# Fitting a minibinder to a Streptomyces I36 peptidase inhibitor

The binder covers a patch of strands, loops and a little helix on a Streptomyces protein of peptidase inhibitor family I36. Lysines, an aspartate and an arginine lie here among nonpolar and aromatic side chains.

Target sequence: MIIGKRVALGTAALALGGGLMASSAAPTAFASQGPGAQRAPGAGAAVVDQAIQQSGEARRPGCAWPNVCFYKGNTLLAKYKDMGYQNLGPRAKQAKVITNSRRDDGAKLYFVHTSGQRKSACLKPRTTGSVNPGWKPYAIDIRNSPSCR

Starting minibinder, 64 residues: QDEVRFGDFVIRRSDLSAGYRFSIEDGVLTVERPDSKGREEVELSAEERKNPAAVLALIEELLQ

Predicted structure:
């Protein structure tokens, strides 16, 4: 229906003063989806979307060196420690959080989006990442380099 | 081929497929996949370590 509400919040108020915004109408409630439909204007589909966001401590229960550990919620699904390219098993493909407990080796992760787009990302040593919605990991390549070279 | 052993326990499966390898050591189930490049570890819970049927169920999940 109408999502214009979001637009109006600029509210700078002044209404007409907002002359510049003429915003658009305004009064949109959050409308549906969180309408954020547009909000993530990352532009085309997953073009600007990252498959994984790296943001944290590598200290997770059960992820001792030298493992890269795959979690969903608080459940440790699987872990991998061999260097080199490996296909992930069915549990690891469900992961929403991935932790690299290695100290100086990056884990290059390969992802596929529900749209079919594929991307890879280097999960740096001692780093945890969150898999973004719509993405699933399918392979890992633990490299002898913190930048996955 | 149709057995996975850990400690004194033996878990038998008539459908362990060629190419998959399973082993349990120190409470960790290791799975080596037939696509030749996958090898993963799954830690067994305290309950799974004492319950062969639970380990078999986990193996069934990993074979999907």
């Amino acid at each position: 229906m109408i999502i214009g509400k979001r637009v109006a919040l600029g509210t700078a108020a002044l209404a007409l003063g907002g002359g510049l915004m003429a915003s658009s109408a305004a009064p949109t409630a959050f409308a549906s989806q969180g309408p954020g439909a547009q909000r993530a204007p990352g532009a085309g589909a997953a073009v600007v979307d990252q498959a994984i966001q790296q943001s944290g401590e590598a200290r997770r229960p059960g992820c001792a060196w030298p493992n890269v550990c795959f979690y969903k919620g608080n459940t440790l699904l699987a872990k991998y420690k061999d260097m080199g390219y490996q296909n992930l098993g069915p549990r690891a493909k469900q992961a929403k959080v991935i932790t690299n407990s290695r100290r100086d080796d990056g884990a290059k992760l390969y992802f596929v989006h529900t749209s079919g787009q594929r991307k890879s990302a280097c999960l740096k040593p001692r780093t945890t990442g969150s898999v973004n919605p719509g993405w699933k990991p399918y392979a890992i390549d633990i490299r002898n380099s913190p930048s996955c070279r | 081929q149709d057995e996975v052993r850990f400690g004194d326990f033996v878990i038998r499966r008539s459908d362990l497929s060629a190419g998959y390898r399973f082993s349990i050591e120190d409470g960790v189930l290791t799975v080596e996949r037939p696509d030749s490049k996958g090898r993963e570890e799954v830690e067994l819970s305290a309950e799974e370590r004492k319950n062969p049927a639970a380990v078999l169920a986990l193996i069934e999940e990993l074979l999907q």

All structures and binding outcomes here come from computation, not measurement.

The binder's fifth strand pairs with the target backbone at K79. The loop before that strand reaches target D82, and the binder's second helix rests against target R91. Each mutant is made from the best design so far and compared with it.

## The pairing strand and its loop

What does R39T do in the binder's loop, where the arginine forms a salt bridge with target D82 and a backbone hydrogen bond to target Q86?

Prediction: The mutant ranks far lower, and no reliable binding arrangement emerges. Threonine is short and uncharged, so it probably cannot replace the arginine's attraction to D82.

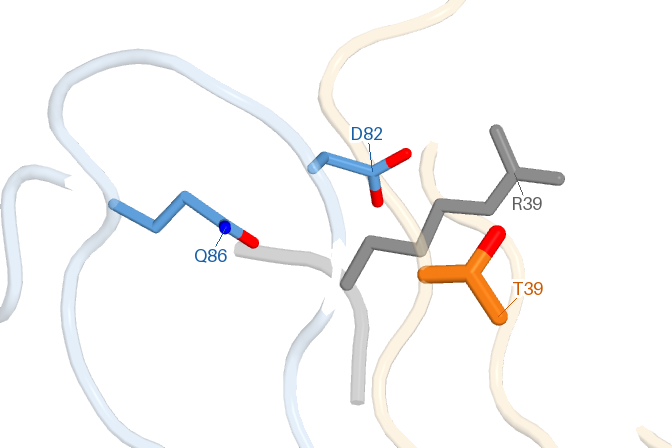
R39T near target D82 and Q86, with the old side chain gray, the new one orange and target residues blue. Throughout, dashed lines are the polar contacts of just the one model drawn; the text follows the consensus of the predictions, so the two can differ.

Binder E41 pairs backbone to backbone with target K79, lies against it, and forms a salt bridge with target K81. What follows from E41R?

Prediction: Predicted affinity decreases sharply, and the binder's placement becomes uncertain. Arginine has the same backbone groups, but its positive charge is probably repelled by the lysines.

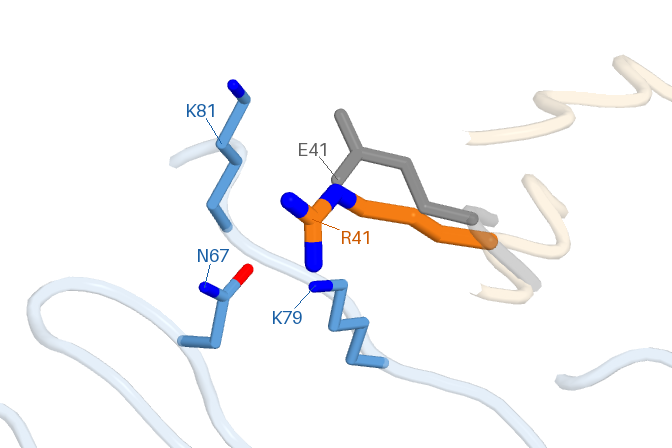
E41R overlaid on the earlier pose, beside target N67, K79 and K81.

How do E41N, E43R and L62I fare together? Binder E41 engages target K79 and K81, binder E43 touches target L76 and forms a salt bridge with K79, and binder L62, in the second helix, leans on target R91.

Prediction: The combination is predicted to be strongly deleterious and gives no dependable complex. Removing negative charge opposite the lysines is a plausible cause, though the isoleucine's effect cannot be separated out.

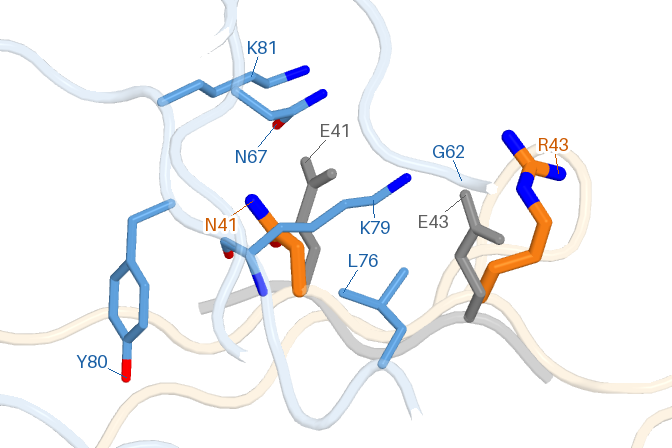
E43R and E41N overlaid on the earlier pose, near target L76, K79 and K81.

What if the charges stay the same, as in R39K with E40D? Binder R39 pairs with target D82, while binder E40, on the strand, rests against target Y80 and hydrogen-bonds to it.

Prediction: This mutant ranks far lower, with no trustworthy placement. Aspartate is shorter than glutamate, and lysine lacks arginine's broad hydrogen-bonding head, so reach and shape may matter at one or both positions.

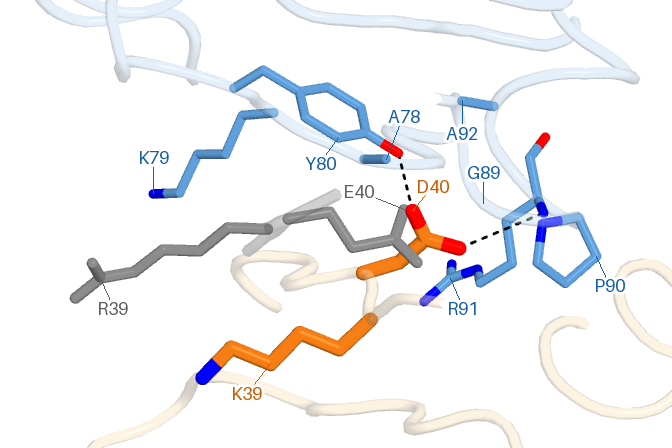
E40D and R39K, with target residues including A78, K79 and Y80.

## The helix facing target R91

In the binder's second helix, E61 lies along target R91 and forms a salt bridge with it. Binder loop residue D35 has no lasting target contact. What comes of D35S with E61D?

Prediction: There is a large decrease in predicted affinity, and the complex is poorly defined. The shorter acid may struggle to reach R91, although the loop replacement could also contribute.

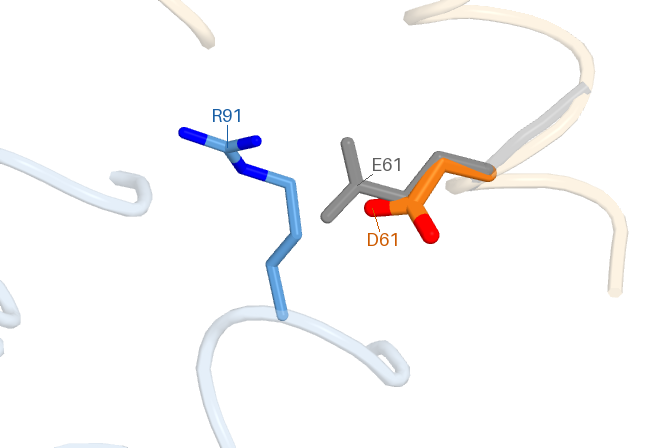
E61D overlaid on the earlier pose, beside target R91.

Aromatic rings can stack against arginine. How does E61Y alone compare with the glutamate and its salt bridge to target R91?

Prediction: The replacement is predicted to be highly deleterious, leaving the binder without a convincing position. Any stacking that tyrosine offers apparently falls short of the lost charge pairing.

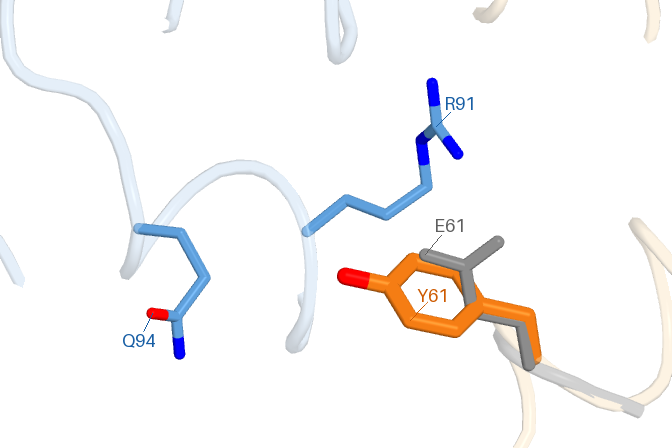
E61Y overlaid on the earlier pose, near target R91 and Q94.

And what of E61F, which exchanges that same partner of target R91 for a ring with no hydroxyl?

Prediction: It too ranks far lower and cannot be placed reliably. The two rings together suggest that the trouble lies in lost charge or added bulk, rather than in tyrosine's hydroxyl.

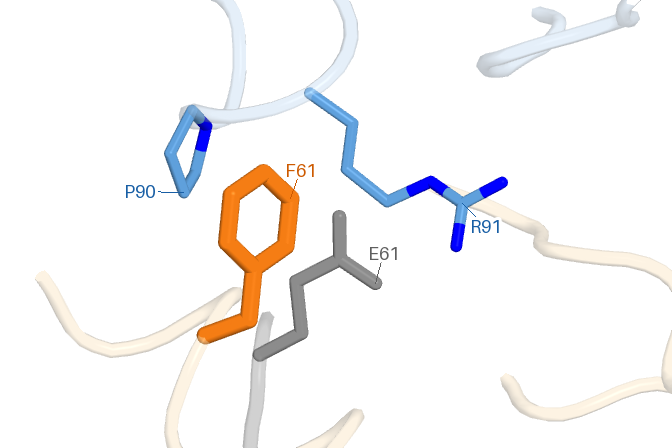
E61F beside target P90 and R91.

## The contact face and its surroundings

Binder R39 pairs with target D82, and binder V42, on the strand, sits against target A78. What happens when both become aromatic, through R39F and V42Y?

Prediction: Predicted affinity decreases greatly, with no clear binding mode. Phenylalanine cannot form the salt bridge and tyrosine may crowd the strand, so either could be responsible. The starting sequence is still the best design so far.

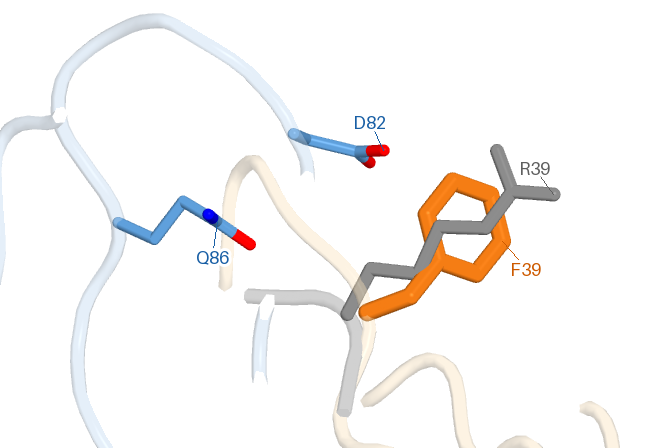
R39F overlaid on the earlier pose, near target D82 and Q86.

Binder V55, in the second helix, makes no consistent contact with the target. What is the effect of V55F?

Prediction: The mutant ranks far higher and becomes the best design so far. F55 has no consistent target contact either, but the binder's loop engages differently. Binder D35 gains a backbone hydrogen bond to target N87, binder S36 bonds to the backbone of N87, and binder R39 trades its backbone hydrogen bond to target Q86 for one to D82. The larger side chain may alter the binder's own packing and so reposition the loop.

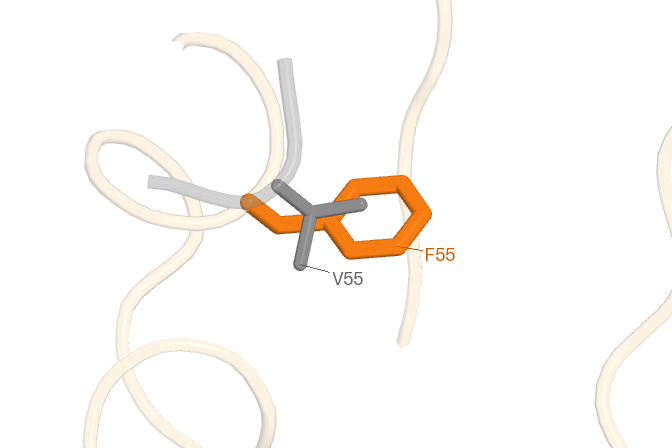
V55F with the old binder overlaid on the new pose and no target residue close enough to draw.

With F55 in place, what do S17A, A18P and E48Q bring? The first two positions lie in a binder loop and the third in its first helix, all without lasting target contacts.

Prediction: The set is predicted to be beneficial, and all three replacements are carried forward. The binder shifts on the target, yet none of the new residues gains a regular partner there, so contacts do not explain the gain. Proline might stiffen its loop, but its contribution is not isolated.

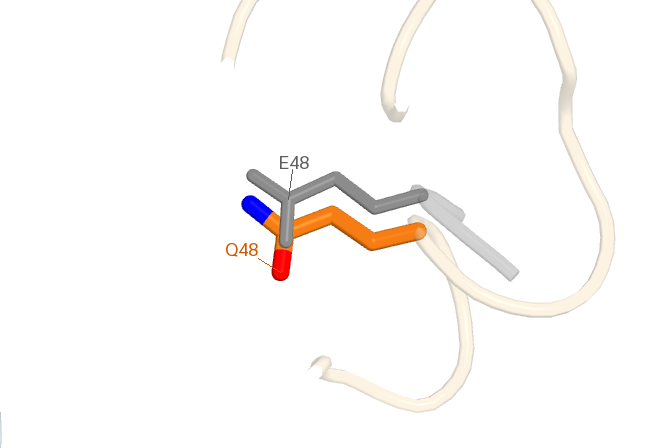
E48Q, with no target residue near enough to show.

## Across the loops, strand and helix

Binder D35 now makes a backbone hydrogen bond to target N87, and binder E61 still pairs with target R91. Where do D35P and E61R take the design?

Prediction: It ranks far lower, and its position on the target is unresolved. Arginine probably repels R91, while proline, which restricts the backbone and lacks an amide hydrogen, may disturb the loop.

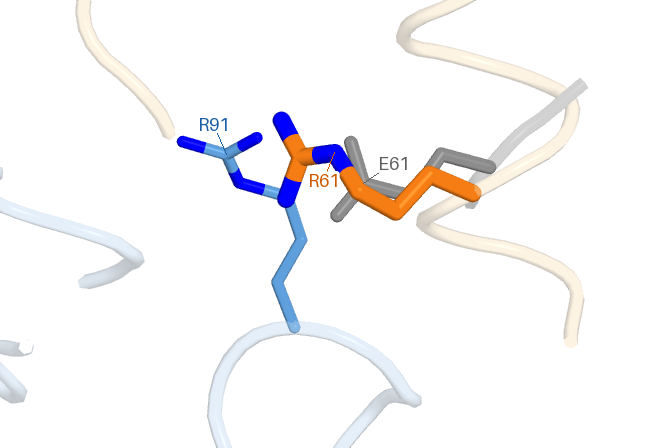
E61R overlaid on the earlier pose, beside target R91.

What results from combining E41L, E61G and L62Q? Binder E41 meets target K79 and K81, while binder E61 and L62 both press against target R91.

Prediction: A steep decrease in predicted affinity follows, without a credible complex. Neither leucine nor glycine can keep a salt bridge, and glycine tends to loosen helices, so strand and helix may both suffer.

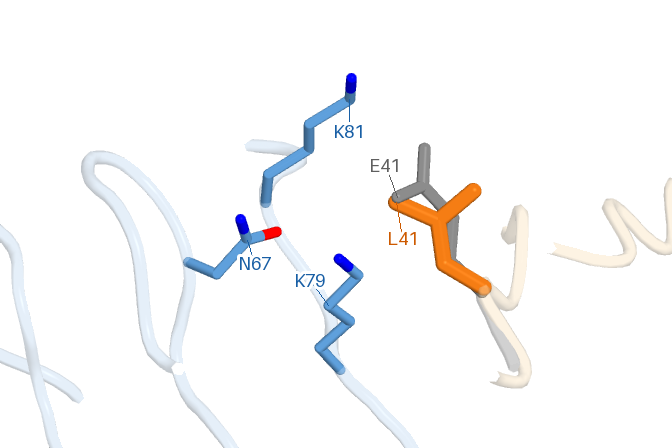
E41L overlaid on the earlier pose, near target N67, K79 and K81.

Binder R39, E41 and E61 form salt bridges with target D82, K81 and R91, respectively. How does the design respond to R39Q, E41L and E61R?

Prediction: The mutant ranks far lower and docks differently. Binder Q39 now pairs with the backbone of target K79. Binder L41 pairs with the backbone of target L77, touches L76 and A78, and makes a backbone hydrogen bond to R91, while binder R61 has no stable partner. The strand seems to slip along the target, perhaps because the charge pairs helped set its register.

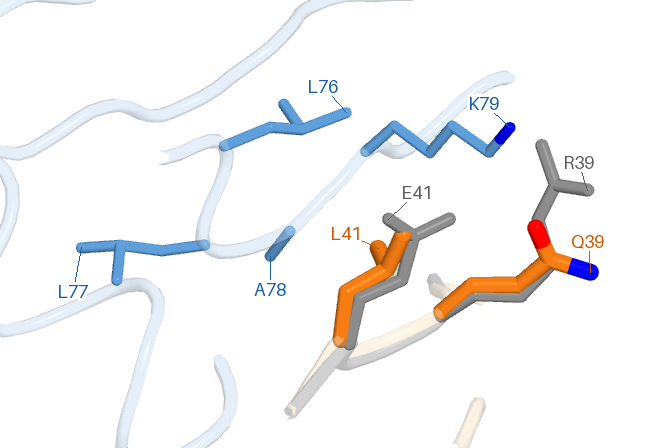
E41L and R39Q with the old binder overlaid on the new pose, beside target L76, L77, A78 and K79.

What about D15E with E43P? Binder D15 is a loop residue with no regular target contact, and binder E43 touches target L76 and forms a salt bridge with K79.

Prediction: The pair is predicted to be roughly neutral and is not kept. The binder shifts, and its P43 retains the contact with L76 but loses K79, while its E15 stays unengaged. The salt bridge at position 43 appears dispensable, unless D15E offsets its loss.

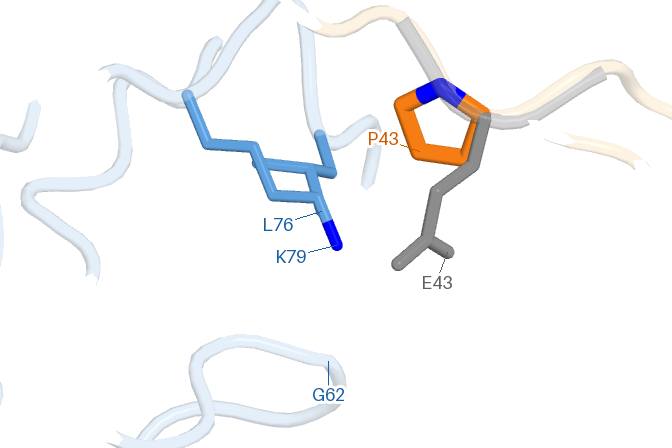
E43P near target G62, L76 and K79.

Suppose R39K accompanies E61R, keeping the charge that pairs with target D82 and reversing the one that pairs with target R91. What then?

Prediction: Predicted affinity decreases markedly, and no binding geometry can be trusted. Repulsion from R91 is a likely contributor, though lysine is never tested alone and may carry its own cost.

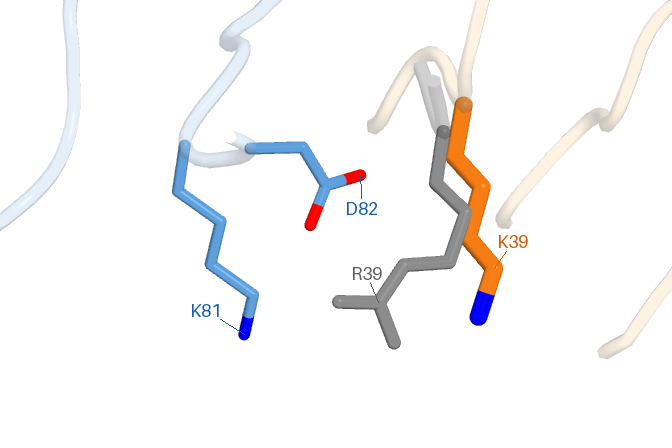
R39K overlaid on the earlier pose, near target K81 and D82.

Binder S36 nestles against target N87 and hydrogen-bonds to its backbone, while binder E61 pairs with target R91. What do S36D and E61R produce?

Prediction: Together they are predicted to be severely deleterious. The binder docks another way, with its D36 forming a salt bridge to target K124 and its R61 hydrogen-bonding to target Q117. The altered charges probably suit the original site poorly, and new contacts elsewhere need not make up for that.

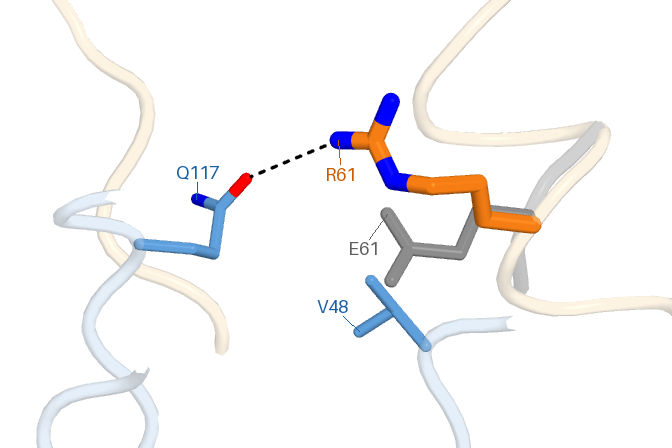
E61R with the old binder overlaid on the new pose, near target V48 and Q117.

How does R39M with E40D turn out? Binder R39 holds target D82 by a salt bridge and a backbone hydrogen bond, and binder E40 lies against target A78 and Y80, hydrogen-bonding to the latter.

Prediction: The mutant ranks far lower and has no well-defined placement. Methionine offers length without charge, and aspartate charge with less reach, so either may weaken the fit.

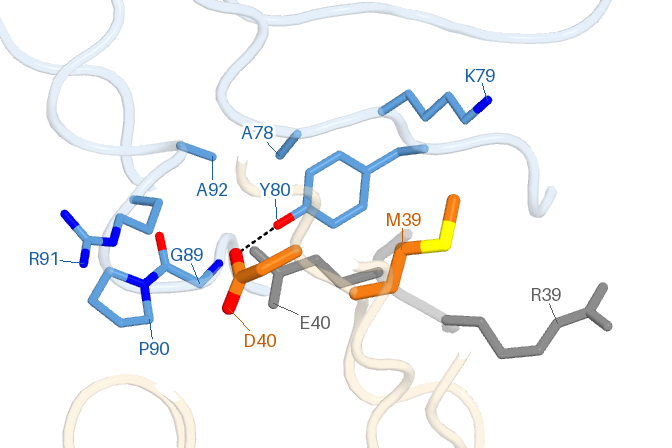
E40D and R39M, with target residues including A78, Y80 and R91.

Neither binder D15, in a loop, nor binder L63, at the end of the second helix, keeps contact with the target. What is the result of D15E with L63Q?

Prediction: Predicted affinity increases, and both replacements are kept. The binder shifts, but neither new residue engages the target consistently, so their contacts offer no explanation. Neither is tested alone, and the credit belongs to the pair.

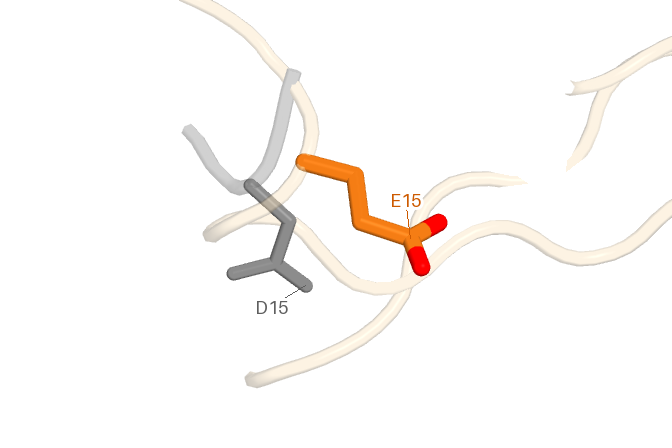
D15E, with no target residue close enough to appear.

## The whole interface

This mutant is the best design overall. It carries D15E, S17A, A18P, E48Q, V55F and L63Q, ranks far higher than the start, and has a confidently predicted interface.

Final sequence: QDEVRFGDFVIRRSELAPGYRFSIEDGVLTVERPDSKGREEVELSAEQRKNPAAFLALIEELQQ

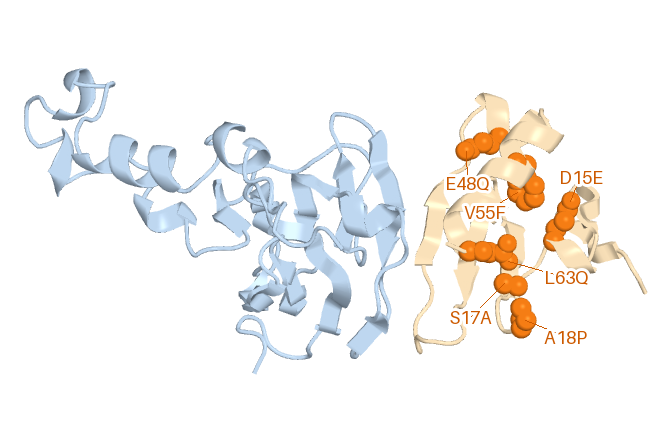
The final complex, with the target pale blue, the binder pale orange and side chains that differ from the start as orange spheres.

What does this target want from a binder? The predictions favor an acidic strand paired with the target backbone, with binder E40 reaching target Y80 and binder E41 forming salt bridges with target K79 and K81. Binder position 43 seems more tolerant. In the loop, they favor arginine at 39 for target D82, and the small polar D35 and S36 beside target N87. Around target R91, they favor glutamate at binder position 61, supported by the nonpolar V42, L58 and L62. Binder R33 and Q64 add packing against target G89 and P90, respectively.

The predictions argue against threonine at binder position 39, positive charge at 41 and aromatic rings at 61. Combined replacements also caution against shortening the acids at 40 and 61 or putting arginine opposite target R91. Every predicted gain comes from positions without steady target contact, most clearly F55, so the favored course is to preserve the central charge pairs and vary the scaffold that presents them.